Q: How does a small helical protein grip a site that mixes exposed aromatic rings, acidic loops and polar strands? The target is a DUF6188 family protein from Intrasporangium, possibly one domain of it, and the binder has 80 residues.

Target: MIPSLSDKVLEIAKLDFALMLWTEDNWQITLAGDAVIRRPDHVAERVDTTAQEDQPPESVRALIGRKITGLSVSDRGDLTLSLDDIVIECPVGVDYESWQLNGPRGEIIVCGPGGRLTEWGPRRD

Starting binder: SPNYYGDPNFQKVERIKRIIRKLIKEAKAKGLDVELFVDFLRRHAVPPESPDPEKAIKELLELGEKRLKELQELLKKASQ

Predicted structure:
Amino acid sequence: MIPSLSDKVLEIAKLDFALMLWTEDNWQITLAGDAVIRRPDHVAERVDTTAQEDQPPESVRALIGRKITGLSVSDRGDLTLSLDDIVIECPVGVDYESWQLNGPRGEIIVCGPGGRLTEWGPRRD
Amino acid sequence: SPNYYGDPNFQKVERIKRIIRKLIKEAKAKGLDVELFVDFLRRHAVPPESPDPEKAIKELLELGEKRLKELQELLKKASQ
């Protein structure tokens, strides 16, 4: 089951061979596919998820401090993350995993090639 | 169940997998045989199930480092 993540606030956003986002309560969203950031009054901005950058582009830095208002996964496995009026899309790929979700209780959801989801956790303590 | 997300060795494994994914794209563009590395990514998409998860993650890290070195060598030889 895909967690909603609604109302969680992004604390960290960086490029480290993926677009990597962390919430204040330690959820991690990793987008390794062909991620696109859509903002009002901007053309769609493709994120180079093969890059490692100490200072990521403004479109990535603008995500810090934003509240998640929605997280959804299409039937094909495409991920859509909403931060109020900013939308981040990560389409499913055919060769490798395209995105992952990691949670503070050991939750892992991986979107593999072709949109096959594999789920793990949370810990049962 | 262990907390793989908080394990620093697991974080290293995950980063190595991301680097391998990038290098596979480069190697495929050069027409090189990448099946060993694609197979590694597929087999290890999720953490291992193990009665000793800390040991299993350490072993996976060693394997991932080996695969990374092998892929880097493949690309280096193709550039000579």
């Amino acid at each position: 089951m895909i967690p909603s993540l609604s109302d969680k606030v992004l604390e960290i956003a960086k490029l480290d061979f993926a677009l990597m986002l962390w919430t204040e309560d330690n959820w991690q969203i990793t987008l390794a596919g062909d991620a696109v950031i859509r903002r009002p009054d901007h053309v769609a901005e493709r994120v180079d998820t093969t890059a490692q950058e100490d200072q990521p582009p403004e479109s990535v830095r603008a995500l810090i401090g934003r509240k998640i208002t929605g997280l959804s996964v299409s039937d094909r496995g495409d991920l859509t993350l909403s931060l109020d009026d900013i939308v981040i899309e990560c389409p499913v790929g055919v060769d490798y995993e395209s995105w992952q979700l990691n949670g503070p209780r050991g939750e892992i959801i991986v979107c593999g090639p072709g949109g096959r989801l594999t789920e793990w956790g949370p810990r049962r303590d | 169940s262990p907390n793989y997300y908080g394990d620093p060795n697991f974080q290293k494994v995950e980063r190595i997998k991301r680097i391998i994914r990038k290098l596979i794209k480069e190697a495929k563009a050069k027409g090189l045989d990448v099946e060993l590395f694609v197979d590694f990514l597929r087999r290890h998409a999720v953490p291992p199930e193990s009665p000793d998860p800390e040991k299993a993650i350490k072993e996976l890290l060693e394997l991932g480092e080996k695969r990374l070195k092998e892929l880097q060598e493949l690309l280096k030889k193709a550039s000579q």

A: It has to cover greasy surface while replacing the water around any polar group it buries. The structures and binding outcomes discussed here are all computed by a predictive model, not measured. Each mutant is compared with the reference, the best design so far.

Q: What comes of Y4K in the opening loop, with I19T and K28R in helix 1?

A: The mutant ranks lower. The binder gives up Tyr4's packing on target Trp120, most of Ile19's contact with target Phe17, and Lys28's salt bridge to target Asp95. Any of these losses could matter.

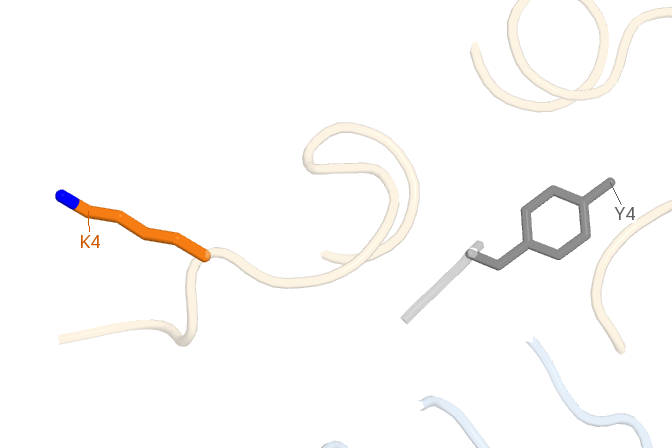
Y4K, with the old binder overlaid on the new pose and no target residue near enough to draw; close-ups show old side chains gray, new ones orange and target residues blue. Throughout, dashed lines are the polar contacts of just the one model drawn; the text goes by what most predictions agree on, which may be fewer bonds.

Q: And R21K, in helix 1?

A: Predicted affinity is about the same. Lysine loses arginine's contact with target Ala32 but still lies against Tyr96 and pairs with Glu97, so either cation seems to serve.

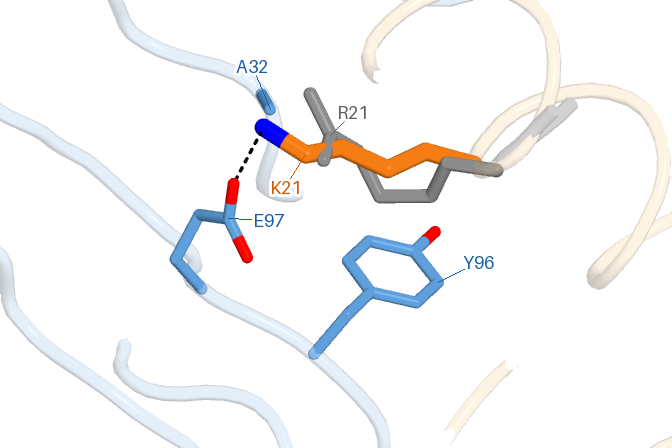
R21K beside target Ala32, Tyr96 and Glu97.

Q: What about F10Y and R18N in helix 1, plus V38W in helix 2?

A: This mutant is predicted to bind far more weakly. Tyr10 leaves target Ile108, while Asn18 keeps only Phe17, dropping arginine's bonds to Asp16 and contact with Met20. Trp38 reaches target Tyr96, but the Lys28 salt bridge goes. The effects can't be separated.

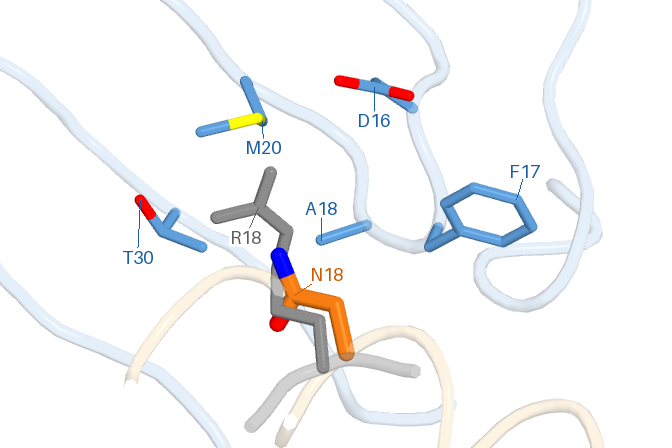
R18N among target Asp16, Phe17, Ala18, Met20 and Thr30.

Q: Suppose R21K comes with Q72E and S79E in helix 3?

A: The ranking hardly moves. Lys21 hydrogen-bonds to the target's Ala32 backbone and stays on Tyr96, and helix 3's new glutamates make no lasting contact. The bridges to target Glu97 and Asp95 disappear at little apparent cost.

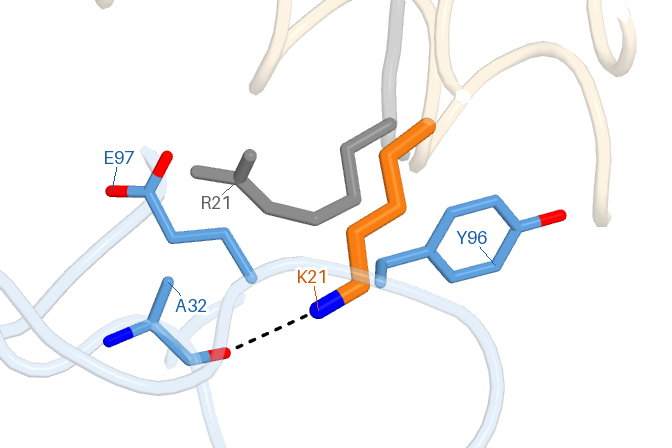
R21K with target Ala32, Tyr96 and Glu97.

Q: How do Y4F, R18M and K25N fare?

A: Predicted affinity is far lower, and no reliable pose emerges. Methionine cannot reproduce Arg18's salt bridge to target Asp16, which is one possible cause.

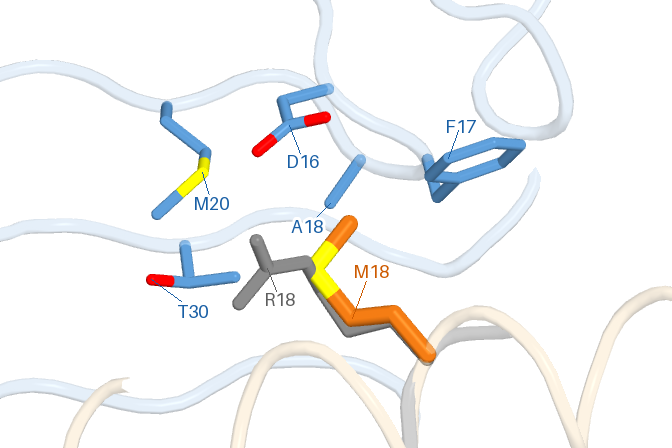
R18M overlaid on the earlier pose, near target Asp16, Phe17 and Met20.

Q: And R18W alone?

A: It ranks far lower. Tryptophan settles against target Ala18, Thr30, Ala32, Glu97 and Gln100, abandoning Asp16, Phe17 and Met20. Broad packing apparently cannot replace arginine's charged, hydrogen-bonded fit.

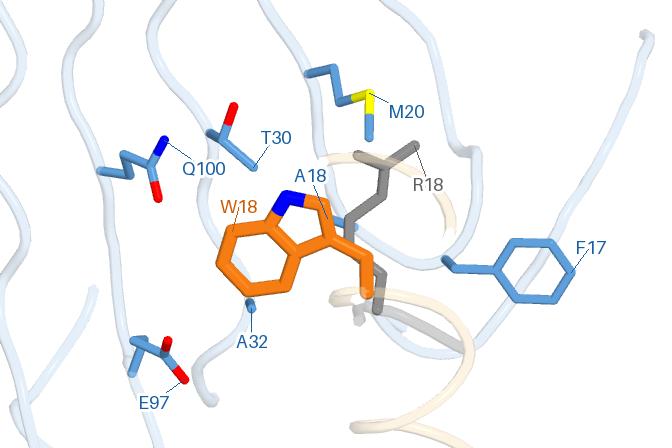
R18W near target Ala18, Thr30, Ala32, Glu97 and Gln100.

Q: What follows from Y4F, E14L and R18P?

A: Far weaker binding is predicted, with no trustworthy pose. Leucine cannot make Glu14's hydrogen bond to target Gln100, and proline removes Arg18's charge and may distort helix 1, but no mutation is isolated.

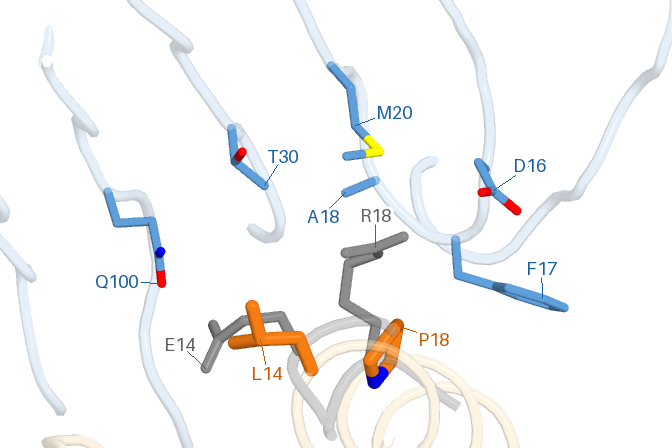
R18P and E14L with target Asp16, Phe17, Met20 and Gln100.

Q: What does N3D do in the opening loop?

A: The mutant is predicted to bind more tightly and becomes the reference. Asn3 merely rests against target Arg123, whereas the similarly sized aspartate forms a salt bridge, the likely source of the gain.

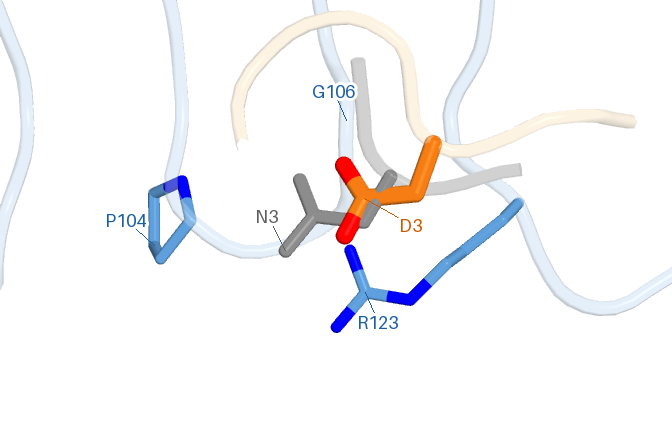
N3D near target Pro104, Gly106 and Arg123.

Q: And R18N by itself?

A: Predicted affinity is far lower. Asparagine retains target Phe17 and the hydrogen bond to Asp16's backbone, but loses the salt bridge and Met20. Binder Arg15 also slips off Phe17. Hydrogen bonding without arginine's charge and reach seems insufficient.

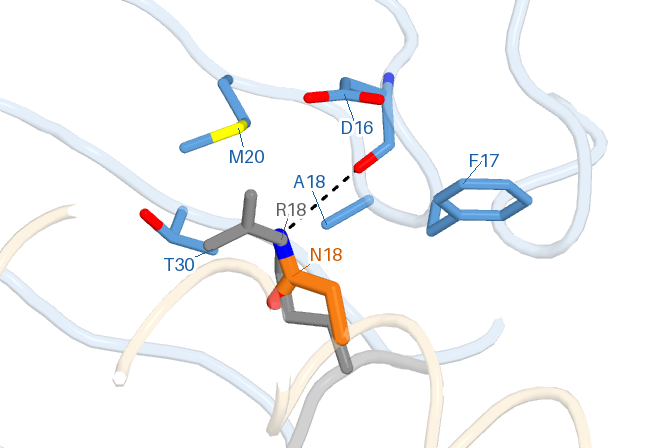
R18N beside target Asp16, Phe17 and Met20.

Q: How about S1H, at the binder's amino terminus?

A: It ranks about level. Histidine stays on target Arg123 and trades serine's hydrogen bond to Asp125 for one to Trp120. Binder Tyr5 and Glu14 lose hydrogen bonds, so gains and losses may cancel.

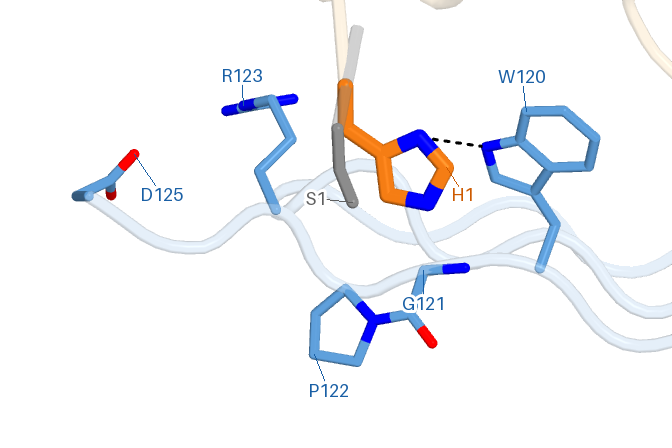
S1H with target Trp120, Arg123 and Asp125.

Q: And P47F, in the loop after helix 2?

A: It is predicted to bind far more weakly. Phenylalanine touches the same target residues as proline, Ile108 and Trp120, so those contacts don't explain it. Binder Ser1 and Tyr5 lose contacts, suggesting that extra bulk or lost rigidity unsettles the neighboring loop.

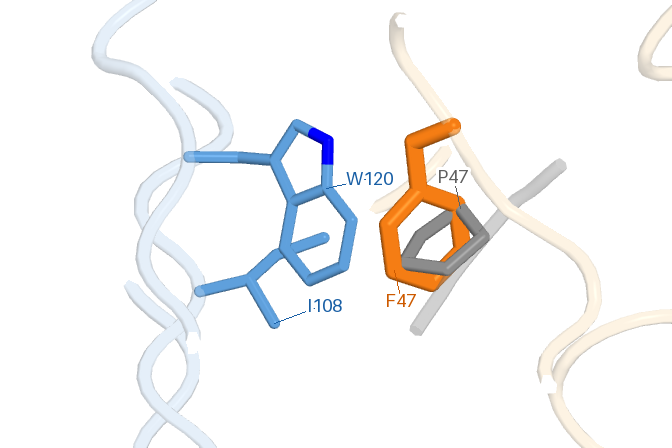
P47F against target Ile108 and Trp120.

Q: What about V46E, P47E and E49G in that loop?

A: Together they rank far lower. The three positions let go of target Thr118, Ile108 and Trp120. Carboxylates probably suit this largely greasy patch poorly, though the glycine may contribute too.

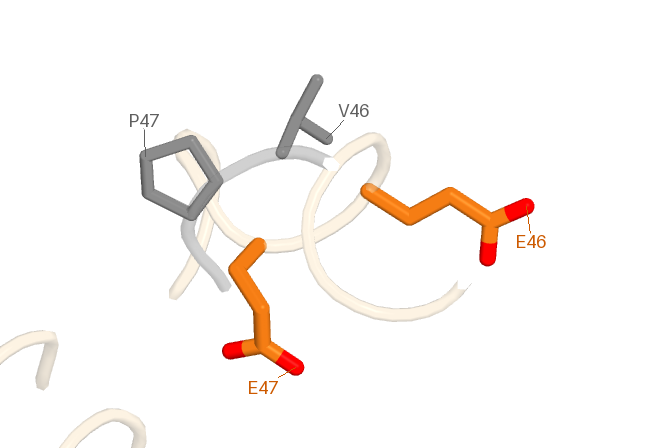
V46E and P47E, with the old binder overlaid on the new pose and no target residue near enough to draw.

Q: What happens with R18E?

A: Predicted affinity is far lower, and the binder has no dependable pose. A negative charge replaces the partner of target Asp16, plausibly turning attraction into repulsion.

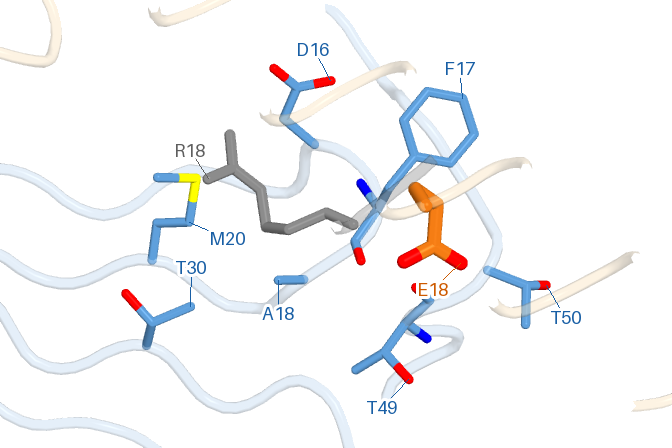
R18E near target Asp16, Phe17 and Met20.

Q: And L41S, in helix 2?

A: That mutant ranks lower. Leucine lies against target Tyr96, which the small, polar serine only grazes. The pose shifts, making new polar contacts but breaking the Lys28 salt bridge, so leucine probably helps seat the binder.

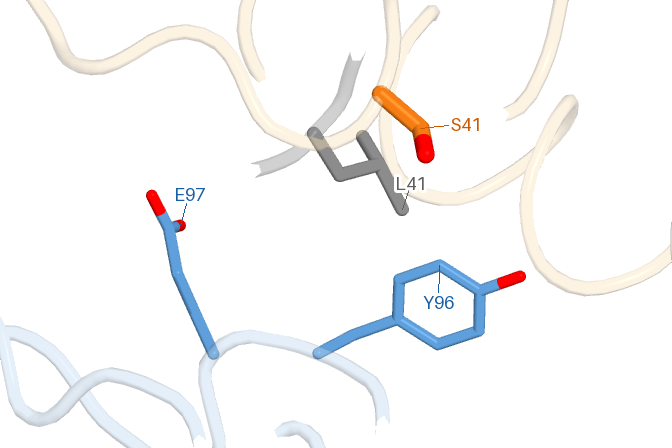
L41S beside target Tyr96 and Glu97.

Q: How does Y4I fare?

A: Weaker binding is predicted. Where tyrosine meets target Trp120, isoleucine moves to Asn102, Gly103 and Gly106, and binder Tyr5 loses its hold on Asn26 and Gln28. Ring-on-ring packing may help position this loop.

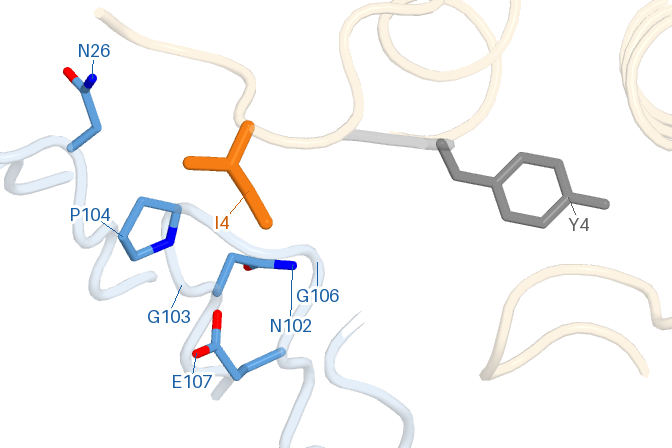
Y4I, with the old binder overlaid on the new pose, near target Asn102, Gly103 and Gly106.

Q: And Y5R, next door?

A: It ranks far higher and is the new reference. Tyrosine packs across target Gln28 and Asn102 to Pro104, and hydrogen-bonds to the Asn26 backbone. Arginine keeps that bond and adds others to Asn26's side chain and the backbones of Asn102 and Gly103. Its donor-rich tip seems well matched to these oxygens, although Glu14's bond to target Gln100 lapses.

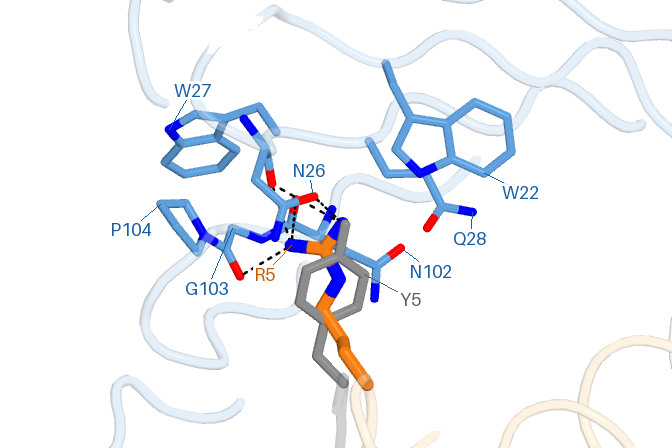
Y5R among target Asn26, Gln28, Asn102 and Gly103.

Q: What of S1Q, with L36K in helix 2 and A45D just beyond it?

A: Predicted affinity is far lower. Gln1 stays on target Arg123, while Lys36 and Asp45 make no stable target contact. Binder Arg5 loosens from Asn26, Ile24 leaves Tyr96, and Glu14 nears the like-charged Glu97. Which mutation causes this is unclear.

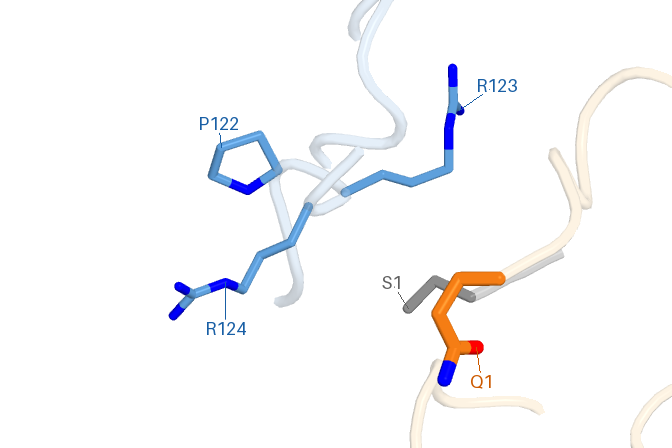
S1Q beside target Pro122, Arg123 and Arg124.

Q: And A45D with V38I and V46G?

A: This combination is predicted to bind more tightly, and all three mutations enter the reference. Ile38 packs against target Asp95, which valine only brushes. Asp45 settles on Val110, despite the nearby negative Glu97, and Gly46 mostly relinquishes Trp120. Binder Arg42 gains a hydrogen bond to Asp95's backbone, and Glu14 regains Gln100. The region may seat better, but no single mutation earns the credit.

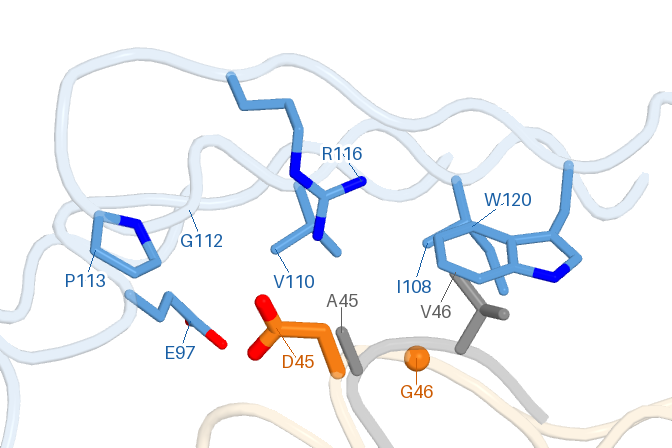
A45D and V46G near target Glu97, Val110 and Trp120.

Q: What about R21K, I24L and I38R?

A: The mutant ranks far lower. Lys21 loses target Ala32 and Glu97 and scarcely reaches Tyr96, Leu24 leaves Tyr96, and Arg38 leaves Asp95. The binder's Lys25 and Arg42 lose polar contacts too. Since R21K is tolerated earlier, the other mutations or the combination are likelier causes.

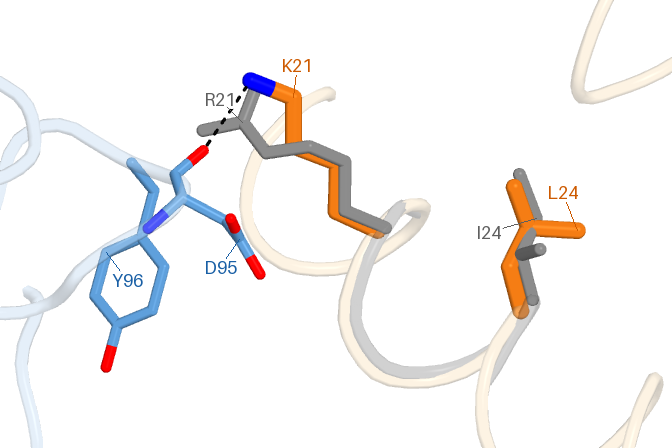
R21K and I24L, with the old binder overlaid on the new pose, near target Asp95 and Tyr96.

Q: Which design is best overall?

A: The one carrying N3D, Y5R, V38I, A45D and V46G. It ranks far higher than the start, with a confidently predicted interface.

Final binder: SPDYRGDPNFQKVERIKRIIRKLIKEAKAKGLDVELFIDFLRRHDGPPESPDPEKAIKELLELGEKRLKELQELLKKASQ

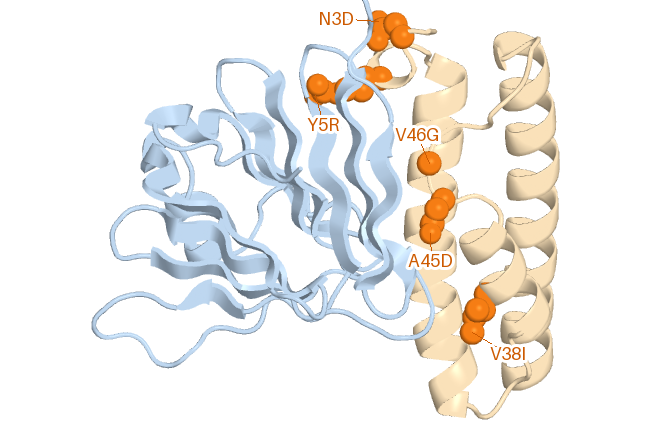
The final complex, with the target pale blue, the binder pale orange and side chains that differ from the start as orange spheres.

Q: So what does this target want from a binder?

A: The predictions favor arginine at binder position 18, pairing with target Asp16 and lying across Phe17 and Met20. They also favor arginine at 5, donating hydrogen bonds around Asn26 and Gly103, and aspartate at 3, opposite Arg123. The binder's Arg15, Arg21, Lys25 and Lys28 meet the target's acidic loops, though 21 can accept lysine.

For packing, they favor leucine at 41 against target Tyr96, alongside Ile24, and proline at 47 on Ile108 and Trp120. Tyrosine does better than isoleucine at 4, while Ile38, Asp45 and Gly46 are supported only as a set. They argue against replacing Arg18, putting a small polar residue at 41, or bringing a bulky ring to 47, and probably against acids at 46 and 47 together.